Scientist: How does a small binder grip a surface that mixes exposed greasy side chains with charged and polar ones? That is the problem at this site on the Arp2/3 complex 41 kDa subunit from grasses (Poaceae).

The target sequence is: DHFSLSVIAFCPNTTEVHIYKFFTDKWEKLHVLAKHDQIVSGIDWSRSSNKIVTVSHDRNSYVWTQEGQDWVPTLVILKLNRAALCVHWSPKENKFAVGSGAKSVSICYYEQENNWWISKVIRKKHESSVTSVAWHPNNIHLATTSTDGKCRVFSTIIKGVDTRGPQAGASVDWKFGEVFA

The starting binder, a 73-residue minibinder, is: GRDIEVELKNFKIRVWTDDDDDGEVGIYSEPNIVEVSIGDDFDLLVEVEDDKPTVKTNDEDNKYKVRVTKKKQ

Structure prediction before any mutation:
Amino acid sequence: DHFSLSVIAFCPNTTEVHIYKFFTDKWEKLHVLAKHDQIVSGIDWSRSSNKIVTVSHDRNSYVWTQEGQDWVPTLVILKLNRAALCVHWSPKENKFAVGSGAKSVSICYYEQENNWWISKVIRKKHESSVTSVAWHPNNIHLATTSTDGKCRVFSTIIKGVDTRGPQAGASVDWKFGEVFA
Amino acid sequence: GRDIEVELKNFKIRVWTDDDDDGEVGIYSEPNIVEVSIGDDFDLLVEVEDDKPTVKTNDEDNKYKVRVTKKKQ
């Protein structure tokens, strides 16, 4: 009984991301994603849309899409002047979040009219590096942790991309970058 | 108003508005790519491949004008 569905990507503290597939009882290397100039600091794989996002100390991000047998990188400009430190896709995989050494969080979303990724930055809410990000299942709220000793929750709502909040009896108009914690 | 000029290999890129705008300007530049952001509402990406620019903009308030011109010899 084959289960060739076990595929992982990881970065062994290099500038490359290695993709392995489990065959029967062995892991075999299938691909190497080589585009970053410095250590890759974050990797996340959107399994339903089959895209990999990578971030690096080189302050860049790439979204990798599979075209035939090749993984094709698309540069995502994070608007950072310091290293990117972590990355996670949103639950709907139409956005991703990047924590950085610039004391900021970049929220990147896909703009379909021009087929590109646009970054919006939440600035001046942390006093030190943002080292971890975690999405709420509602695809809007994002928890962040920082070396400033704080954990915060932000709204990442993007007009024209996200639906409004809960359908409770009150209309709630969340704003991008709004802090809840 | 505001008037920003950025150079990209063989091209000049001008982004301007007659309106007042104090939005923070961010510029990302490599030999063949320029990204300009102004505040939260304007983003511009210019890429050059084979000496041909591709221009993408997101301007929520339809506030800015963009011109990309080839440099003279």
């Amino acid at each position: 009984d084959h289960f060739s569905l076990s595929v992982i990507a990881f970065c062994p503290n290099t500038t490359e991301v290695h993709i392995y597939k489990f065959f029967t009882d062995k892991w075999e290397k299938l691909h190497v994603l080589a585009k970053h100039d410095q250590i890759v600091s974050g990797i996340d794989w959107s399994r339903s849309s089959n895209k990999i996002v990578t971030v690096s100390h080189d302050r860049n991000s790439y979204v990798w899409t599979q075209e035939g047998q090749d993984w094709v990188p698309t540069l995502v400009i994070l608007k950072l002047n310091r290293a990117a430190l972590c990355v996670h896709w949103s639950p709907k995989e139409n956005k991703f979040a990047v924590g950085s050494g610039a004391k900021s969080v970049s929220i990147c979303y896909y703009e379909q009219e021009n087929n590109w990724w646009i970054s919006k930055v939440i600035r001046k809410k942390h006093e030190s590096s943002v080292t971890s990000v975690a999405w709420h299942p509602n695809n809007i709220h994002l928890a962040t942790t920082s070396t400033d000793g704080k954990c915060r929750v932000f709204s990442t709502i993007i007009k024209g991309v996200d639906t409004r909040g809960p359908q409770a009896g009150a209309s709630v108009d969340w704003k991008f970058g709004e802090v809840f914690a | 108003g505001r008037d920003i000029e950025v150079e990209l290999k063989n091209f000049k890129i001008r982004v301007w508005t007659d309106d007042d705008d104090d939005g923070e300007v961010g510029i990302y530049s490599e030999p063949n790519i320029v990204e300009v952001s102004i505040g939260d509402d304007f983003d511009l990406l210019v890429e050059v491949e084979d000496d041909k620019p591709t221009v993408k903009t997101n301007d929520e308030d339809n506030k800015y004008k963009v011109r990309v011109t080839k440099k003279k010899q």

Colleague: Every structure and binding effect here is a computer prediction, not a measurement. Each round makes substitutions in the working design, the best binder so far, and is judged against it.

Scientist: Binder Glu35, in strand 4, rests on target Ile77 and forms a salt bridge with Lys79. Would E35Q be an upgrade?

Colleague: No, it is predicted to be a wash. Gln35 keeps the Ile77 contact without the salt bridge, so that charge pair seems dispensable. We keep the starting design.

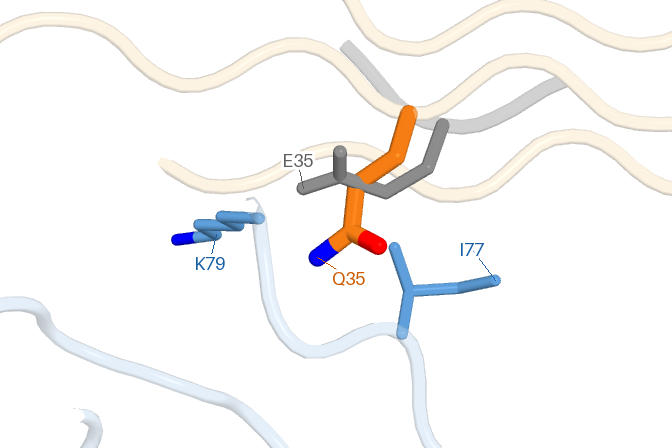
E35Q beside target Ile77 and Lys79, with the old side chain gray, the new one orange and target residues blue. Each close-up shows one of several predicted models, with close polar atoms joined by dashes; some don't hold up in repeat predictions, and the text doesn't count them.

Scientist: Binder Tyr28, in strand 3, hydrogen-bonds to target Asn60 and touches Ile77. Binder Lys56, in strand 6, lies against target Asn114 and Trp116 and bonds to the Asn114 backbone. What happens with Y28F and K56H together?

Colleague: Predicted binding deteriorates. No reliable bound arrangement emerges, and neither substitution can be blamed separately.

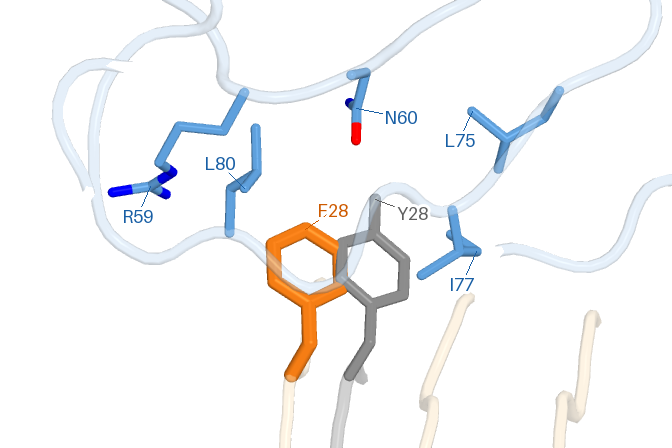
Y28F near target Asn60, Leu75 and Ile77.

Scientist: Is binding worse or better with Y28K alone, replacing that ring on target Ile77?

Colleague: Worse, in the prediction, and the binder's placement is uncertain. A flexible, charged lysine may be a poor substitute for a flat ring on a hydrophobic patch.

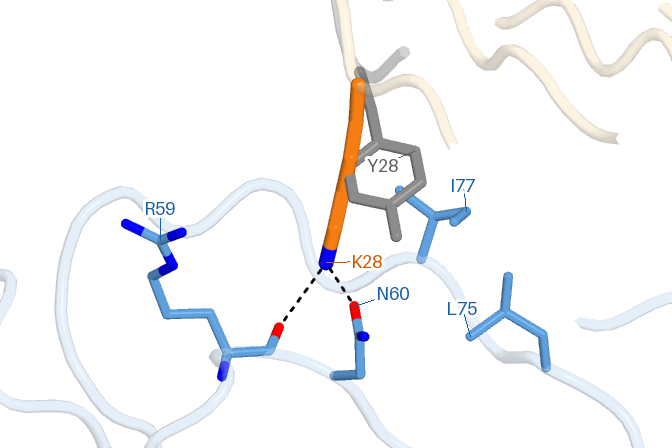
Y28K near target Asn60, Leu75 and Ile77.

Scientist: Is K56D, at the lysine lying against target Asn114 and Trp116, neutral?

Colleague: No, it is predicted to be detrimental, with no dependable pose. Aspartate probably lacks the reach to cover the tryptophan, and it cannot donate a hydrogen bond.

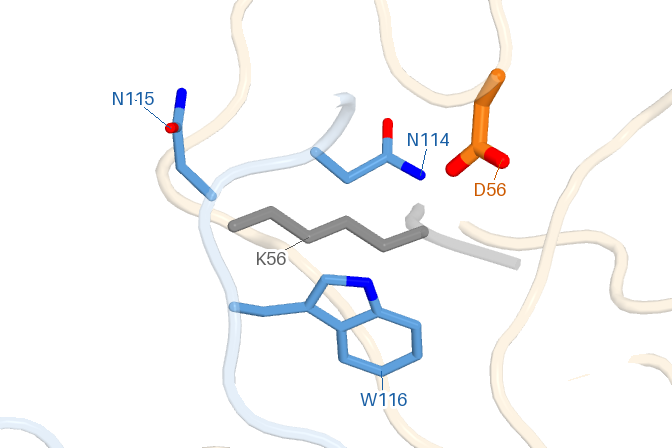
K56D, laid onto the earlier design's pose, near target Asn114, Asn115 and Trp116.

Scientist: Binder Leu45, in strand 5, also rests on target Trp116. With L45D, gain, loss or no real change?

Colleague: A predicted loss, again without a trustworthy pose. A carboxylate there would probably shed water while offering little hydrophobic contact in return.

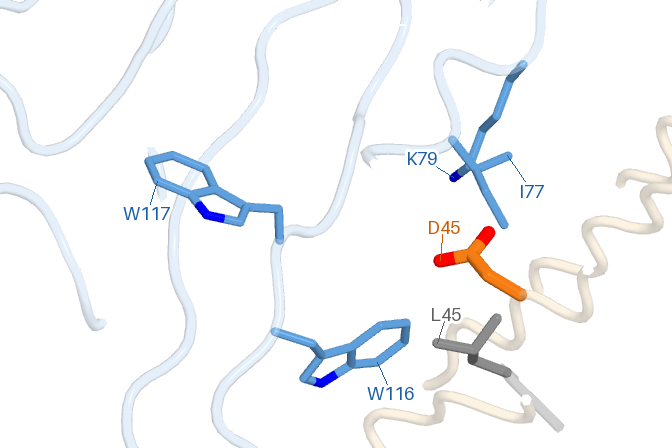
L45D near target Lys79 and Trp116.

Scientist: Would binding suffer with Y28R and K65R? Binder Tyr28 still meets target Asn60 and Ile77, while binder Lys65, in strand 7, has no lasting contact.

Colleague: Yes, it is expected to suffer, and the docking is uncertain. Losing the aromatic ring is a plausible cause, though the pair cannot be separated. The starting binder remains the working design.

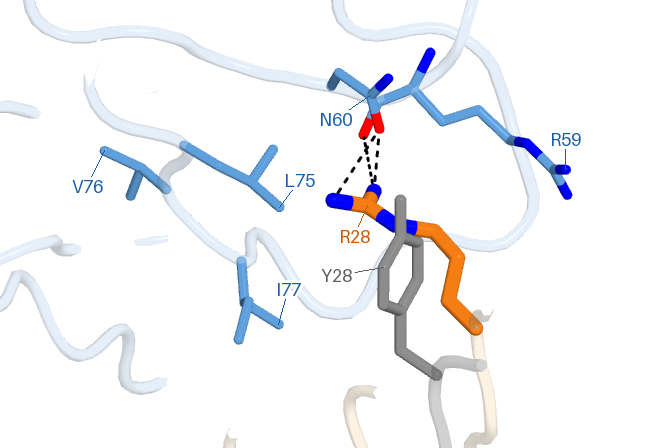
Y28R near target Arg59, Asn60 and Ile77.

Scientist: Suppose we swap in P31K and E35Y. Binder Pro31 sits in a loop without steady target contact, and Glu35 meets target Ile77 and Lys79. An upgrade?

Colleague: Yes, a large predicted upgrade, and both enter the working design. Tyr35 lies on target Ile77 and Lys79 and hydrogen-bonds to the Ser119 backbone, while Lys31 only grazes target Lys35, Asp37 and Tyr62. Binder Glu30 takes over from Tyr28 in bonding to target Asn60, and binder Ile33 meets target Leu75. The new ring plausibly helps, but the credit belongs to the pair.

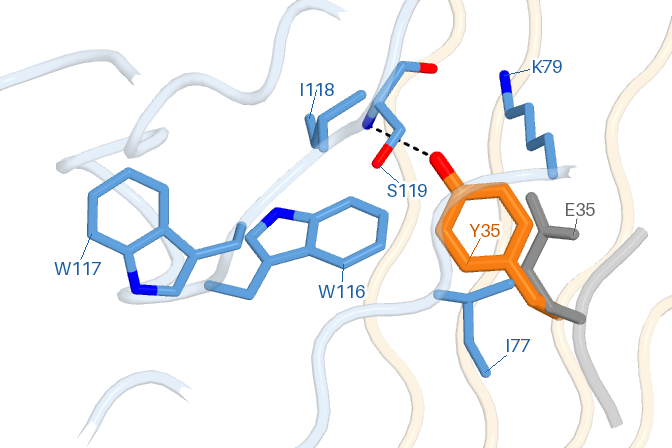
E35Y near target Ile77, Lys79, Trp116 and Ser119.

Scientist: Binder Tyr28 now leans on target Ile77 and Lys79. What happens with Y28L?

Colleague: Binding probably deteriorates. Leu28 keeps only Ile77, and binder Glu30 and Ile33 lose target Asn60 and Leu75, respectively. Being hydrophobic is apparently not enough.

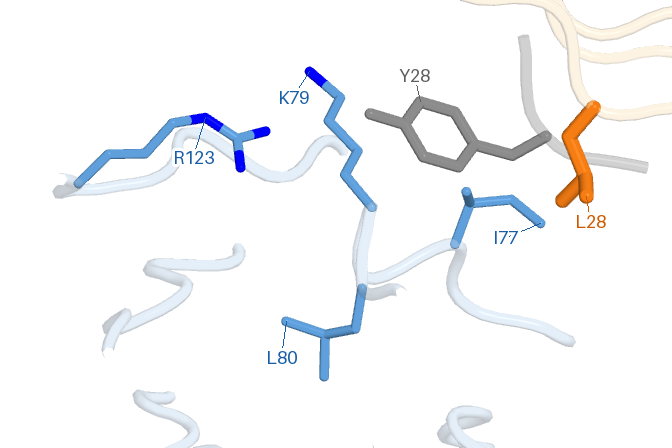
Y28L near target Ile77, Lys79 and Arg123.

Scientist: Worse or better with Y28A, at that same ring on target Ile77 and Lys79?

Colleague: Much worse, by prediction. Ala28 hardly reaches Ile77, and the hydrogen bonds to target Asn60 and Ser119 disappear. The ring may help seat its neighbours, and it stays.

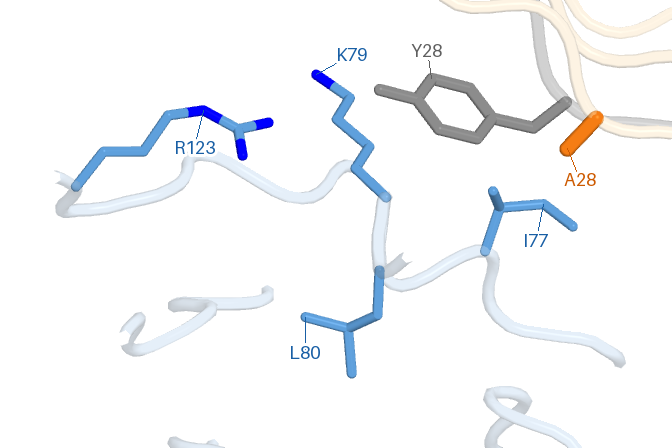
Y28A near target Ile77, Lys79 and Arg123.

Scientist: Binder Glu30, in strand 3, bonds to target Asn60 and touches Leu75 and Ile77. Is E30M neutral?

Colleague: Yes, neutral as modelled, so it is not kept. Met30 touches only Leu75, and binder Tyr35 loses its bond to target Ser119. Hydrophobic contact may offset those losses.

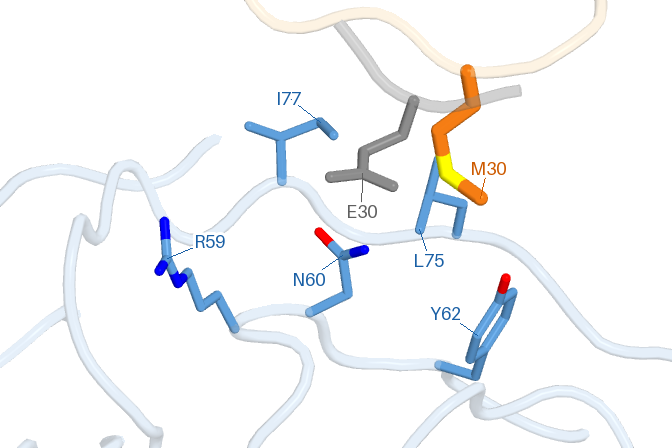
E30M near target Asn60, Leu75 and Ile77.

Scientist: Binder Ile33, in strand 4, sits against target Leu75. With I33Q, gain, loss or no real change?

Colleague: A predicted gain, which joins the working design. Gln33 still touches Leu75, while binder Tyr28 leaves target Ile77, Glu30 loses its bond to target Asn60, and Lys56 stops resting on target Asn114. These contacts don't explain the improvement.

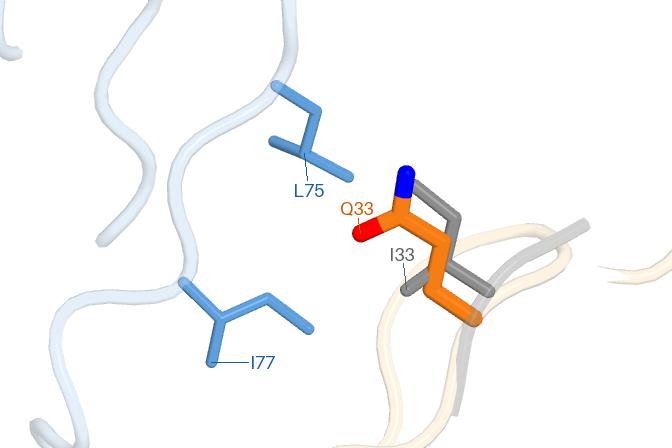
I33Q beside target Leu75 and Ile77.

Scientist: Binder Tyr28 now rests on target Lys79 and hydrogen-bonds to Arg123. Would binding suffer with Y28F alone?

Colleague: No, it is expected to hold steady. Phe28 keeps Lys79, and binder Glu30 regains its bond to target Asn60. In this setting the ring seems to matter more than the hydroxyl. Tyr28 stays.

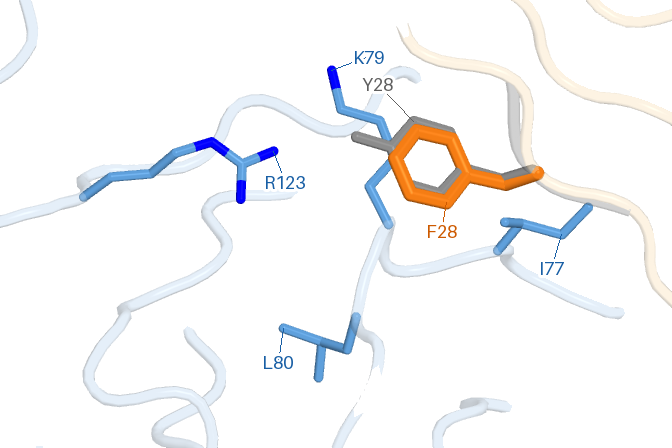
Y28F near target Lys79 and Arg123.

Scientist: Binder Glu30 currently forms a salt bridge with target Arg59 and touches Asn60 and Ile77. Would E30H be an upgrade?

Colleague: Yes, a predicted upgrade, and it is carried forward. His30 bonds to target Asn60 and lies against Leu75 and Ile77. Binder Lys31 gains hydrogen bonds to target Tyr62 and the Lys35 backbone, and the backbone of binder Asp40 bonds to target Lys120. A polar ring may suit this mixed patch by both bonding and packing.

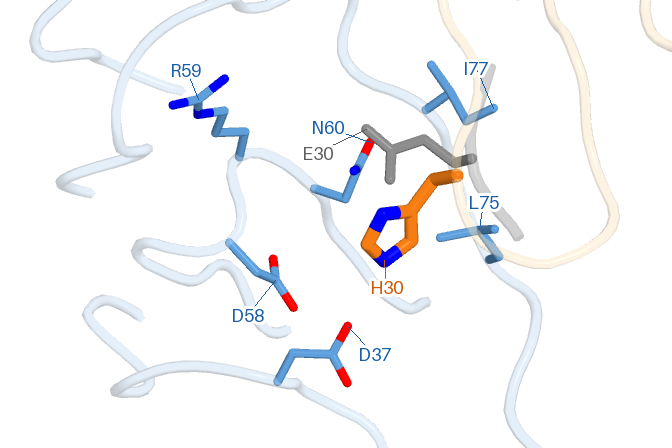
E30H near target Arg59, Asn60, Leu75 and Ile77.

Scientist: Binder Asp43, in strand 5, pairs with the charge of target Lys79 and touches Ile118. What happens with D43H?

Colleague: Binding probably stays level, so Asp43 remains. His43 keeps Ile118 but loses the salt bridge, and binder Asp40 loses its bond to target Lys120. A new hydrogen bond from binder Ser37 to target Lys79 may compensate.

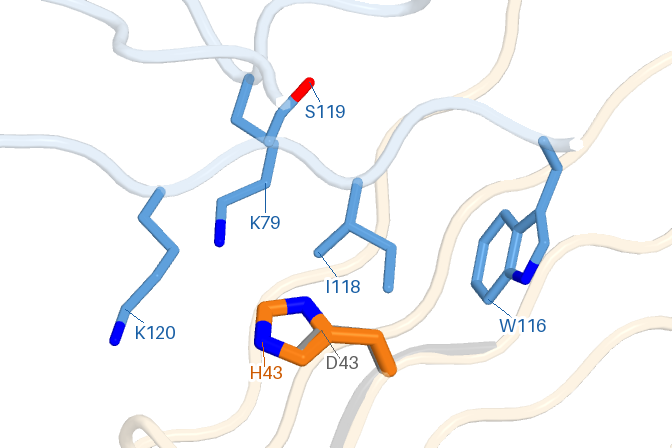
D43H near target Lys79, Ile118 and Lys120.

Scientist: Binder Asp40 is in a loop, its backbone bonded to target Lys120. Worse or better with D40N?

Colleague: Worse, as computed, and it is dropped. Asn40 only brushes target Lys120, Val121 and Phe176. Binder Glu60 picks up a salt bridge to Lys120, but binder Lys31 loses its own to target Asp37 and nears the like-charged target Lys35. The acid may help position the loop, although its contact was through the backbone.

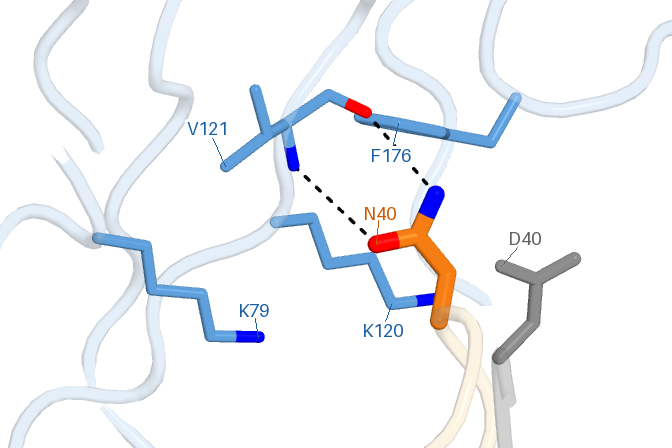
D40N near target Lys120, Val121 and Phe176.

Scientist: With His30 in place, binder Tyr28 still meets target Lys79 and Arg123. Is Y28F neutral here?

Colleague: Yes, predicted neutral. Phe28 holds Lys79 without the Arg123 bond, again suggesting a dispensable hydroxyl. The working design is unchanged.

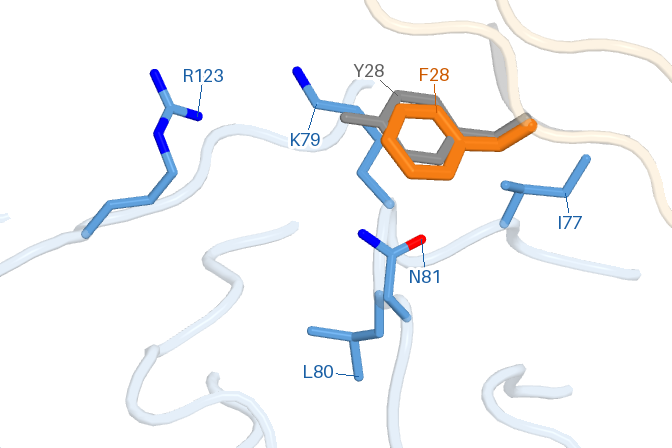
Y28F near target Ile77, Lys79 and Arg123.

Scientist: Binder Val36, in strand 4, makes no consistent target contact. With V36I, gain, loss or no real change?

Colleague: No real change is predicted. Ile36 also stays clear of the target, so its extra carbon presumably adds nothing. Val36 stays.

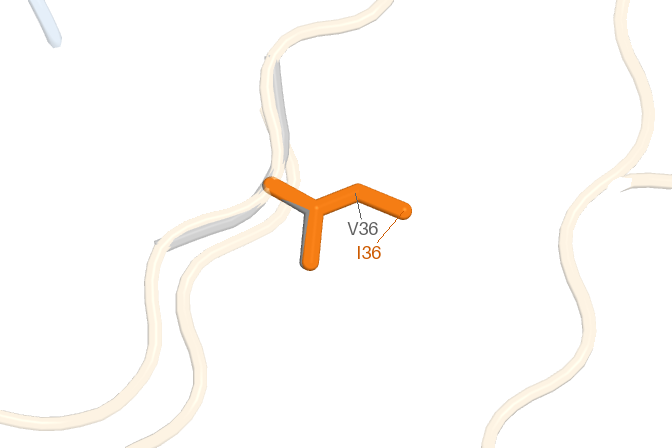
V36I, with no target residue close enough to be drawn.

Scientist: Binder Tyr35 touches target Ile77, Lys79, Trp116 and Ser119, bonding to the Ser119 backbone. Would binding suffer with Y35F?

Colleague: Yes, heavily, in the prediction. Phe35 keeps only Ile77 and Trp116. Binder His30 trades target Asn60 for Tyr62, and binder Tyr28 loses its bond to target Arg123. The hydroxyl seems to hold the wider arrangement in place, though the Ser119 bond may not be the whole story, since E30M loses it without predicted cost. Tyr35 stays.

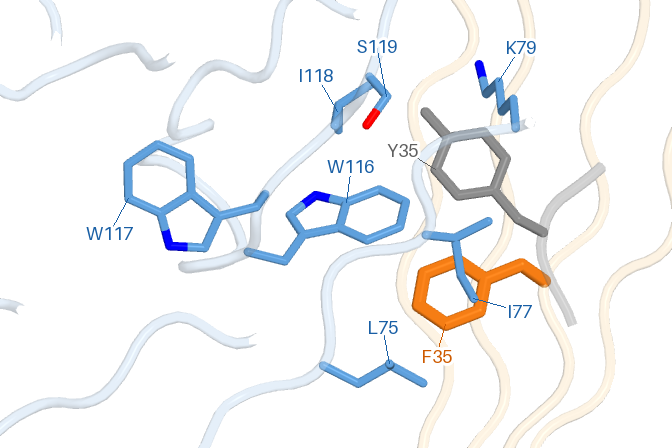
Y35F near target Ile77, Lys79, Trp116 and Ser119.

Scientist: Which design comes out best overall?

Colleague: The one carrying E30H, P31K, I33Q and E35Y. It is predicted to bind far better than the start, with a confidently modelled interface.

Its sequence is: GRDIEVELKNFKIRVWTDDDDDGEVGIYSHKNQVYVSIGDDFDLLVEVEDDKPTVKTNDEDNKYKVRVTKKKQ

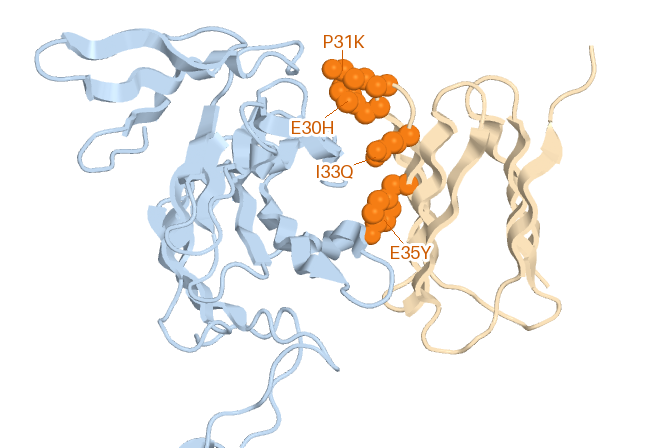
The final complex, with the target pale blue, the binder pale orange and side chains that differ from the start as orange spheres.

Scientist: So what does this target want from a binder?

Colleague: The predictions favor rings along target Leu75, Ile77 and Lys79. Binder position 35 wants tyrosine, its hydroxyl reaching the target Ser119 backbone. Position 28 wants an aromatic ring, with phenylalanine serving as well as tyrosine in the later designs. Position 30 does best with histidine against target Asn60, and 33 prefers glutamine to isoleucine.

They also favor keeping binder Leu45 and Lys56 on target Trp116, and binder Asp40 near target Lys120. Binder Lys31 makes polar contacts with target Lys35, Asp37 and Tyr62, though its own contribution is never isolated. Individual salt bridges to target Lys79 look negotiable. The changes to avoid are small, aliphatic or positively charged residues at binder position 28, aspartate at 45 or 56, asparagine at 40, and removing the hydroxyl of Tyr35.